# A nanobody against an Oscillospiraceae mRNA interferase

The target is an mRNA interferase from Oscillospiraceae, possibly a single domain of the full protein.

Target sequence: MKHILRGQVYLAILTGTGCEQRGKRPVLIIQNNIGNHFSPTTLVAPITSSKKKRNLPVHVPVESNRHYKDSVILCEQIQVMDKSRLRKKLCTLGDDVMEQVDRAVEVSFDLNGGNTNE

The starting binder is a 117-residue nanobody: QVQLAESGGGLVQPGGSLRLSCSASGGNVRIDIMGWYRQAPGKQRELVASIDMSDGSITNYADSVKGRFTISRDNVEKRVYLEMNNLKPEDTAVYYCNAITRYREYWGQGTQVTVSS

A model of the two together, with the target as the first chain:
């Protein structure tokens, strides 16, 4: 049984077309942990090599480590993935980065259109 | 940090019953899932049962325990129970409590269950 948690980074093979990310690359698990535990699928965001990308609010920069160089999490390229397609676990992102991911996902899905939770 | 404390293990005859309890303490953090795993000597740790902690509407059981084991929760106390009925020698293992929060998982130290005539 694959025991995955939100915030973990796995190596996976993406099957995108056009401008979508594809090939063997790191993906960030962004599905909530109830879904991660009870469903055969999860939601992932690809991580790609850092390039100057206009500092979009849906992109979250991550610093290099021994598994990948300076990179960006593409929180607008979220896709469903069967857990069996996740390969090696590479690392777990810290709370500070995951808070930025939370904001980027909210932007990508327009979840805070009113912006204040009054 | 969340800390998990298991109790209720022991020695029982085949066909007998045990009730495991696990409580979570420490940390001011919501627990999304609690459950029980077991590991027999020479085997890998396997899921026994799990439950969502929000309202208990989602449960999961290993096929080998369905109909014999029941997981339940106490919303107020961050606690889960495993009622184990009609125990068999193959249920002999160390049983571990597991809790999953938004970003992390936690494990108890385990409690031994031995089913032997």
């Amino acid at each position: 049984m694959k025991h995955i948690l939100r915030g973990q980074v796995y190596l996976a093979i993406l099957t995108g077309t056009g401008c979508e990310q594809r090939g063997k690359r790191p993906v960030l698990i962004i599905q909530n942990n109830i879904g991660n535990h009870f469903s055969p699928t999860t939601l992932v965001a690809p991580i790609t090599s850092s390039k100057k990308k206009r500092n979009l609010p849906v992109h979250v920069p991550v610093e290099s480590n021994r598994h990948y160089k300076d990179s960006v999490i593409l929180c607008e390229q979220i896709q469903v993935m069967d857990k069996s397609r996740l390969r090696k676990k590479l690392c777990t992102l810290g709370d500070d980065v995951m808070e930025q991911v939370d904001r980027a996902v909210e932007v990508s899905f327009d979840l805070n259109g009113g912006n204040t939770n009054e | 940090q969340v800390q998990l404390a298991e109790s209720g293990g022991g020695l029982v005859q085949p066909g007998g019953s045990l009730r495991l309890s696990c409580s979570a303490s420490g940390g001011n953090v919501r627990i999304d899932i609690m459950g029980w795993y077991r590991q027999a000597p020479g085997k890998q740790r396997e899921l026994v049962a799990s439950i969502d902690m929000s309202d208990g509407s989602i449960t999961n059981y290993a096929d080998s325990v369905k109909g014999r084991f029941t997981i339940s929760r106490d919303n107020v106390e961050k606690r889960v129970y495993l009622e184990m009925n009609n125990l068999k020698p193959e249920d002999t293992a160390v049983y571990y409590c597991n809790a999953i929060t938004r970003y992390r998982e936690y494990w108890g130290q385990g409690t031994q269950v031995t089913v032997s005539s």

Residues are numbered sequentially along each chain, with no antibody numbering scheme. All structures and binding outcomes here come from prediction, and none has been measured.

The starting design sits against a helical patch formed by the target's Asn33, Ile34, His37 and Phe38. CDR1 and CDR2 cover the last three of these, while CDR3 hydrogen bonds to Asn33 through its backbone. CDR3 also reaches the target's N-terminal loop at His3 and Leu5, and a helix carrying Met98 and Asp102. Each round mutates the running best and is compared with it.

## CDR3 and the edge of CDR2

Round 1 makes Y103R/E105D in CDR3. The binder's Tyr103 lies against the target's Met98 and hydrogen bonds to its Asp102, while Glu105 hydrogen bonds to target His3 and touches Leu5. The pair outperforms the start in silico and becomes the running best. Arg103 forms a salt bridge with target Asp95. Asp105 keeps both earlier contacts and also packs against His3, as the binder's Ile100 and Trp107 now do. A positive charge beside an acidic helix and a closer fit at His3 are both plausible causes, and this round cannot separate them.

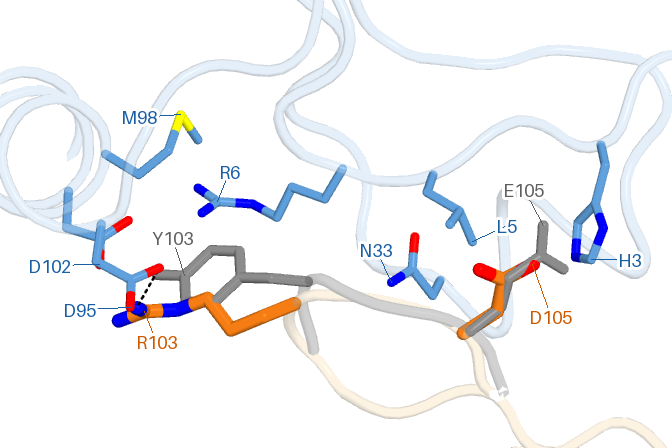
Y103R/E105D near target His3, Leu5, Asp95, Met98 and Asp102, with old side chains in gray, new ones in orange and target residues in blue. These views use one predicted model apiece and draw its polar contacts as dashes; the text counts only contacts that most of the models share.

Round 2 tries T59V in CDR2, where the threonine only grazes the target's Phe38. The predicted effect is strongly negative. Val59 has no consistent target contact, and two others disappear: binder Asp52 with Phe38, and binder Ile100 with His3. Valine is about the size of threonine, so the missing hydroxyl may help position the loop, though the contacts do not establish this.

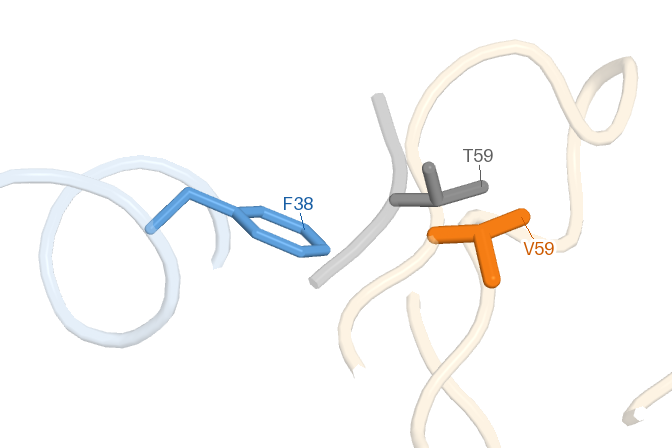
T59V beside target Phe38.

In round 3, D105Y replaces the aspartate that hydrogen bonds to target His3 and rests against His3 and Leu5. It scores far below the running best, and the complex cannot be modelled reliably. A large, neutral ring may be a poor substitute for a short carboxylate beside the histidine.

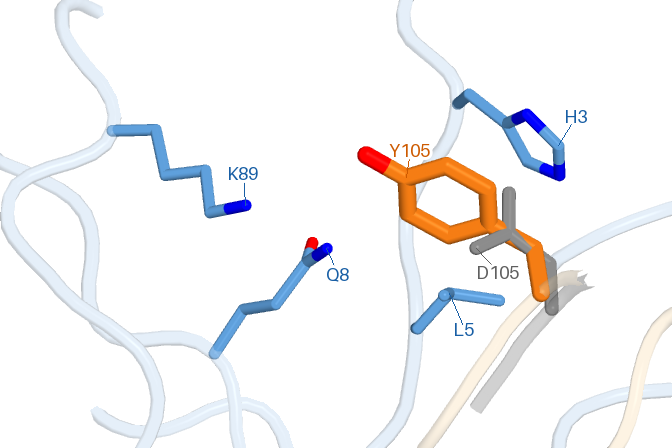
D105Y laid onto the earlier design's pose, near target His3, Leu5, Gln8 and Lys89.

## Around the target's His37 and Phe38

Round 4 combines S50N/T59S in CDR2. Ser50 both touches and hydrogen bonds to the target's His37, and Thr59 sits at the fringe of Phe38. The combination is expected to hurt badly. No dependable binding arrangement emerges, so there are no new contacts to interpret, and either mutation could be responsible.

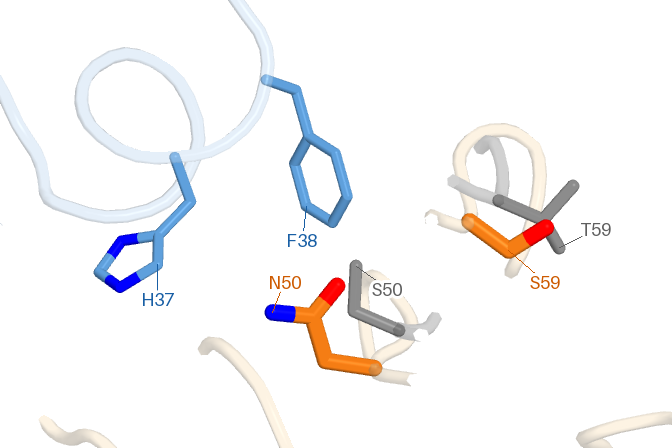
S50N/T59S near target His37 and Phe38.

Round 5 makes I33V in CDR1, at a side chain nestled among the target's Ile34, His37 and Phe38. The variant scores above the running best and takes its place. Valine keeps all three contacts with one carbon fewer. The contacts alone do not explain the gain, but a smaller branched side chain may let the surfaces settle together more easily.

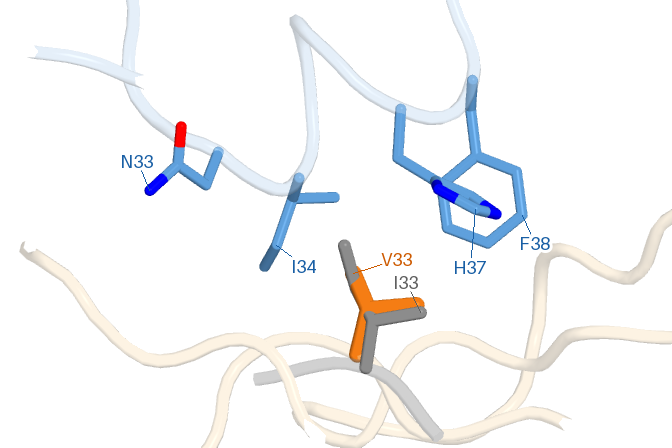
I33V among target Asn33, Ile34, His37 and Phe38.

Round 6 pairs V33L/I51V. Val33 holds the three contacts just described, and Ile51 in CDR2 hardly reaches target Phe38. This design underperforms by a wide margin in silico and has no trustworthy pose. Leucine branches farther from the backbone and might crowd the patch, although trimming Ile51 could also disturb the nanobody's own packing.

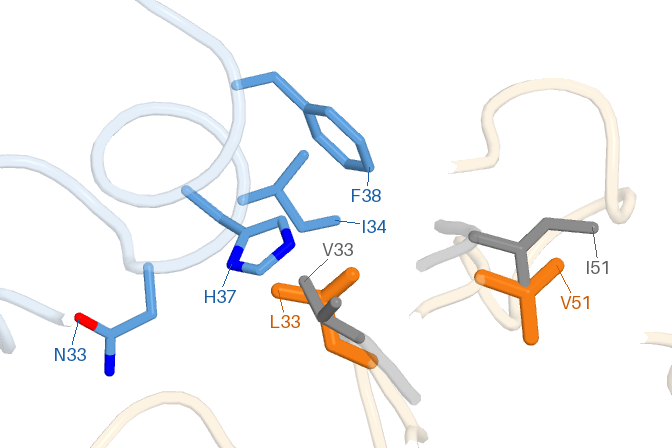
V33L/I51V near target Asn33, Ile34, His37 and Phe38.

In round 7, I100L alters a CDR3 residue that now touches the target's His3, Leu5, Asn33 and His37. The predicted effect is negative. Leucine retains three of these partners but loses Asn33. Since the two side chains are isomers, shape probably matters here beyond simple hydrophobicity.

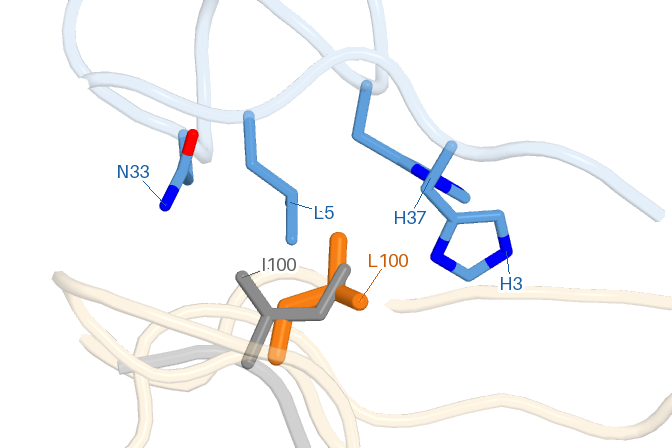
I100L among target His3, Leu5, Asn33 and His37.

Round 8 tests S50Y, replacing the small hydrogen-bonding partner of target His37. It scores well below the running best. Tyrosine lies against both His37 and Phe38, but the hydrogen bond is gone, and the extra surface evidently does not pay for the change.

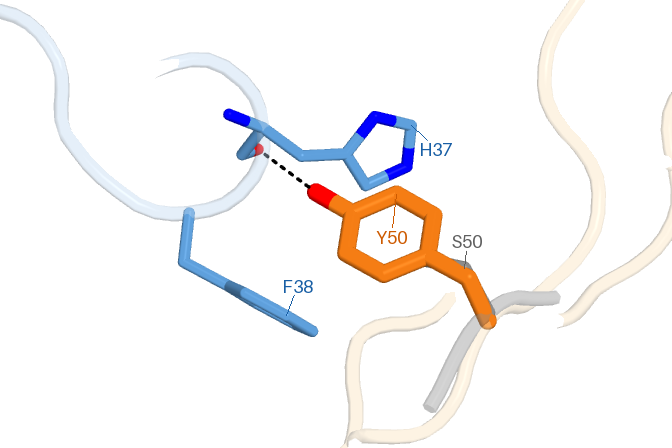
S50Y beside target His37 and Phe38.

Round 9 changes the same serine, with its bond to target His37, through S50E. This is expected to hurt severely. Glutamate keeps a hydrogen bond to His37 and adds contact with Phe38, while the binder's Tyr37 loses touch with target Met1. A hydrogen bond is therefore not sufficient. Every replacement tried here is larger than serine, which suggests limited room, and glutamate may also pay a price for burying its charge.

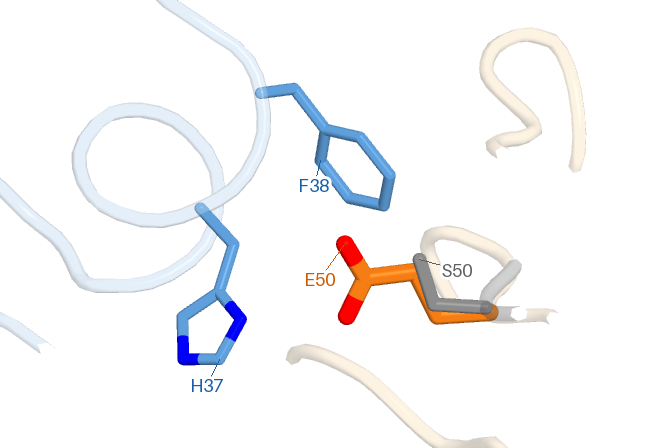
S50E beside target His37 and Phe38.

## The CDR2 and CDR3 contacts with the target's helices

Round 10 makes T59Y/R102H. Thr59 is marginal to target Phe38. The binder's Arg102 forms a salt bridge with the target's Asp102 and a backbone hydrogen bond to its Asn33, while lying close to the like-charged Arg6. The pair falls far short in silico, and its placement on the target is uncertain. Histidine is shorter and mostly neutral, so it would probably weaken the salt bridge, but the mutation at position 59 could equally be at fault.

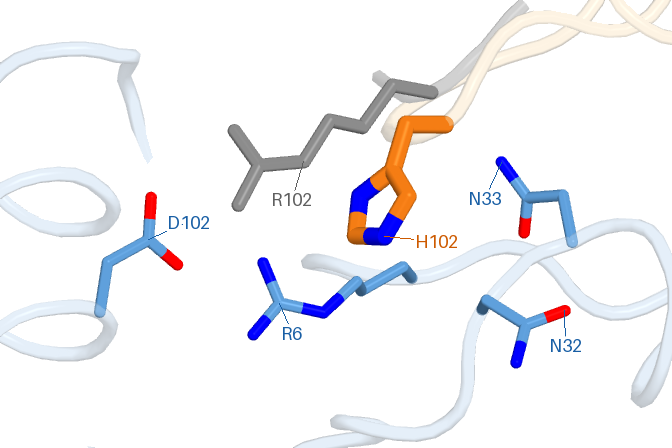
R102H near target Arg6, Asn32, Asn33 and Asp102.

Round 11 introduces D52L in CDR2, where the aspartate rests against target Phe38. It is expected to help and is carried forward. Leucine touches both Phe38 and Ile34, and the likely benefit is that a hydrocarbon now faces two nonpolar side chains in place of a charge. The gain comes despite the binder's Tyr37 losing its packing against target Met1 and His3, and Trp107 losing its contact with His3.

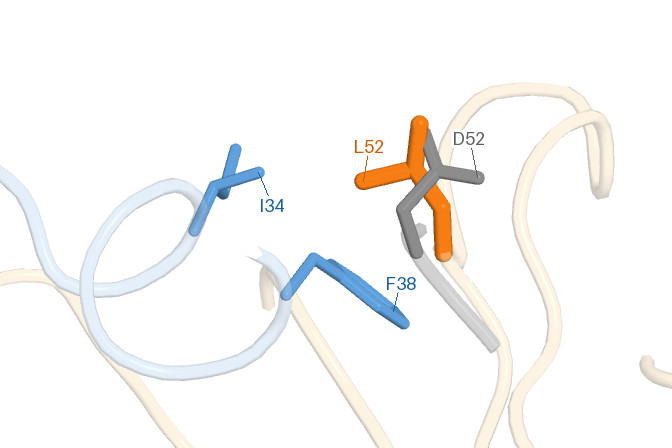
D52L beside target Ile34 and Phe38.

In round 12, R102I alone replaces the arginine that bridges to target Asp102, bonds to Asn33 through its backbone and sits near Arg6. The variant scores below the running best. The backbone bond survives, while the salt bridge and the like-charge pairing both vanish. The attraction to Asp102 appears to outweigh any repulsion from Arg6.

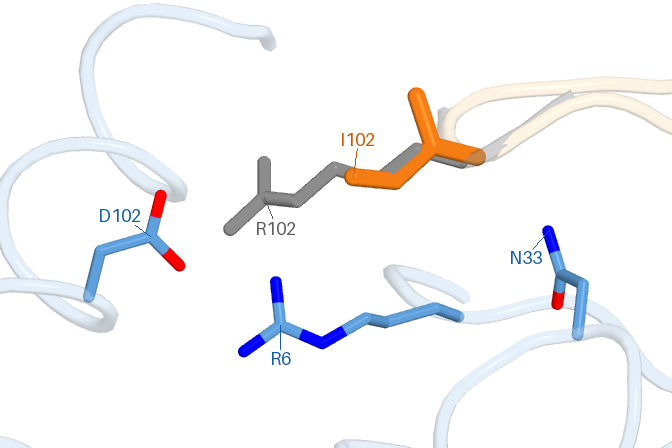
R102I near target Arg6, Asn33 and Asp102.

Round 13 tries I58L at another CDR2 contact with target Phe38. The predicted effect is neutral, and the running best keeps isoleucine. Leucine makes the same contact, suggesting that branching matters little here.

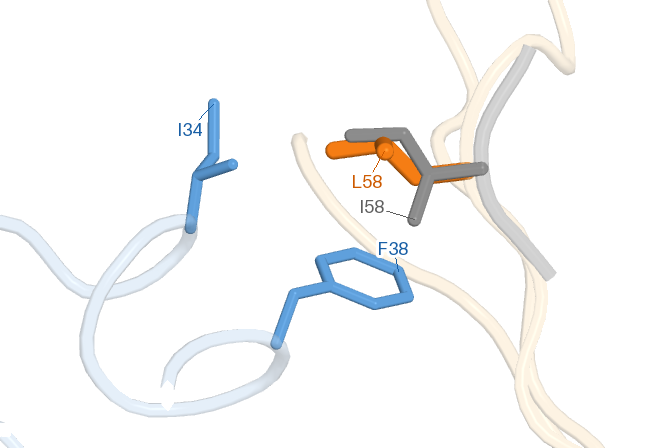
I58L near target Ile34 and Phe38.

## The target's N-terminal loop and the interface rim

Round 14 combines I100E/D105Y. In the running best, Ile100 lies against target Asn33 and His37, and Asp105 hydrogen bonds to His3 and touches Leu5. The predicted effect is heavily negative. Glu100 hydrogen bonds to both target histidines but loses Asn33, while Tyr105 covers His3 and Leu5 without a hydrogen bond. D105Y already fares very poorly alone, so the glutamate's share is unknown, but its new bonds do not rescue the design.

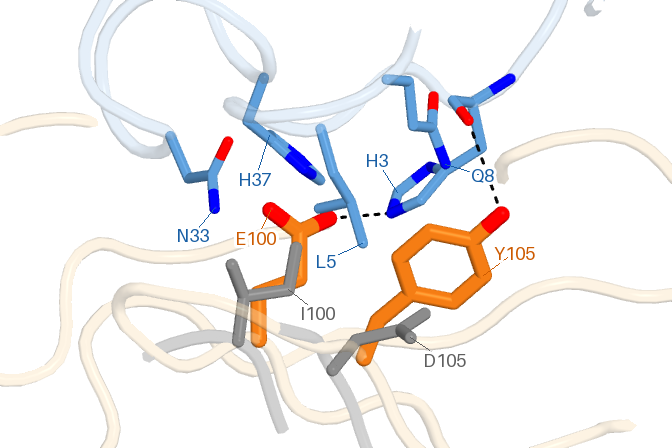
I100E/D105Y near target His3, Leu5, Asn33 and His37.

Round 15 makes D32E in CDR1, lengthening an acidic residue that touches target Ile34. It scores about level with the running best and is not retained. Glutamate keeps the contact and finds no new partner, as would fit a position with room to spare.

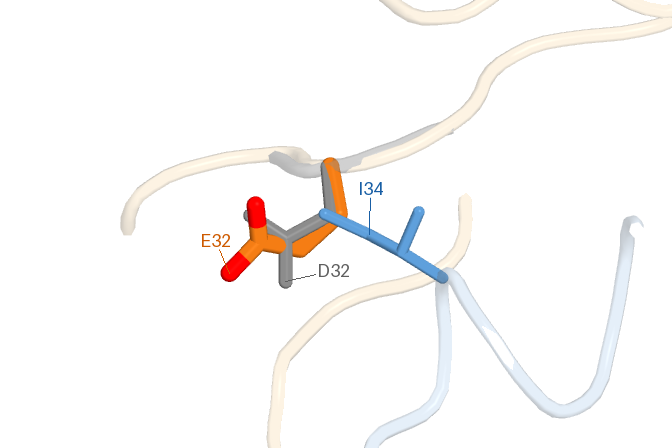
D32E beside target Ile34.

In round 16, I58V shortens the isoleucine lying against target Phe38. In silico, performance is essentially unchanged, and Ile58 stays. Valine still reaches the ring, so any of the three branched aliphatic residues seems adequate.

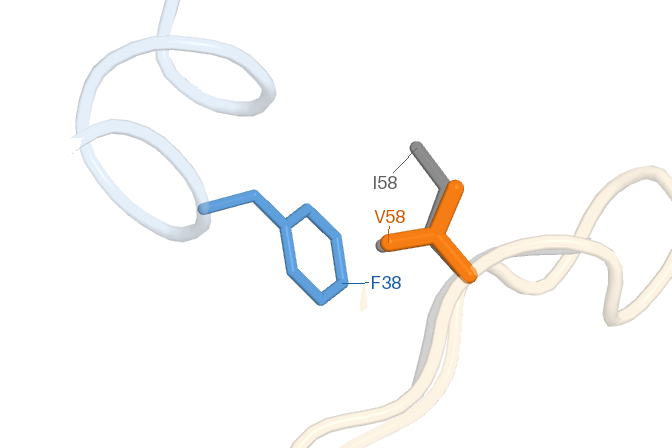
I58V beside target Phe38.

Round 17 pairs R103K/D105V. Arg103 now forms its salt bridge with target Asp102, and Asp105 contacts His3 and Leu5 as before. The pair underperforms the running best in silico. Lys103 bridges to target Asp95 instead, and the binder's Arg104 loses its own bridge to that residue. Val105 keeps only Leu5, although the binder's Tyr37 and Trp107 regain packing against His3. Either the lost hydrogen bond or the rearranged charges could account for the decline.

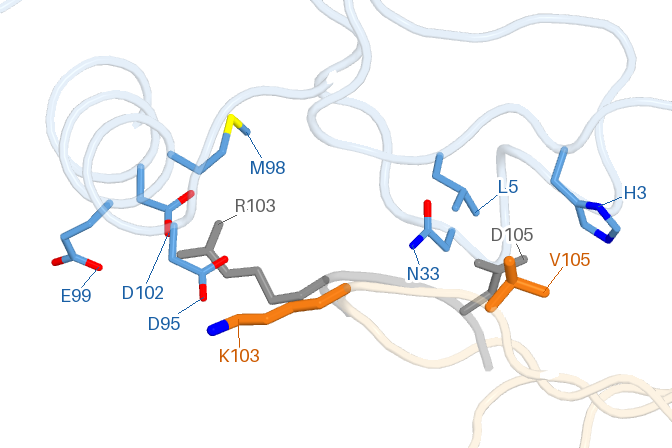
R103K/D105V near target His3, Leu5, Asp95 and Asp102.

## What the target wants from a binder

The best design overall comes from round 11 and carries I33V/D52L/Y103R/E105D. It scores far above the start, and its interface is predicted with confidence.

Final sequence: QVQLAESGGGLVQPGGSLRLSCSASGGNVRIDVMGWYRQAPGKQRELVASILMSDGSITNYADSVKGRFTISRDNVEKRVYLEMNNLKPEDTAVYYCNAITRRRDYWGQGTQVTVSS

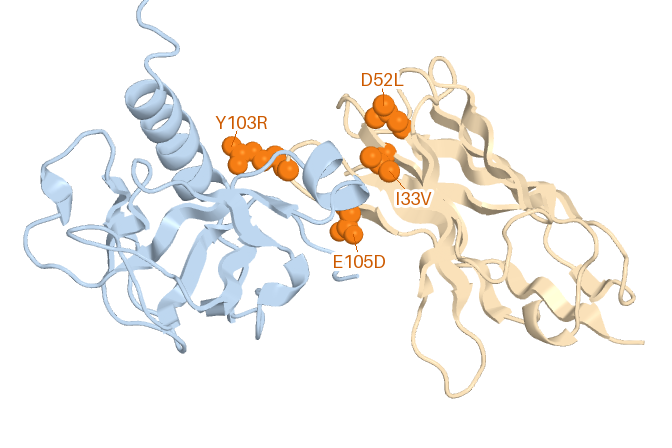
The final complex, with the target in pale blue, the binder in pale orange and the side chains that differ from the start as orange spheres.

The predictions favor compact, nonpolar cover for the target's Ile34, His37 and Phe38, supplied by the binder's Val33 and Leu52. Beside them, target His37 is best served by the small, hydrogen-bonding Ser50. Isoleucine is preferred to leucine at binder position 100, where it reaches target Asn33. Position 58 accepts isoleucine, leucine or valine, and position 32 takes either acidic residue.

In CDR3, the predictions favor positive charge toward the target's acidic helix: the binder's Arg102 and Arg103 pair with target Asp102, and Arg104 with Asp95. The backbone at binder positions 101 and 102 holds target Asn33, while Asp105 and framework Tyr37 hydrogen bond to target His3.

The changes to avoid, by the same predictions, are enlarging Ser50, removing the charge of Arg102 and putting a nonpolar or aromatic residue at 105. Thr59 is also best left alone, since even valine scores far lower despite the slight contact there. Extra contacts are a poor guide in themselves, as several variants touch more of this target and still score worse.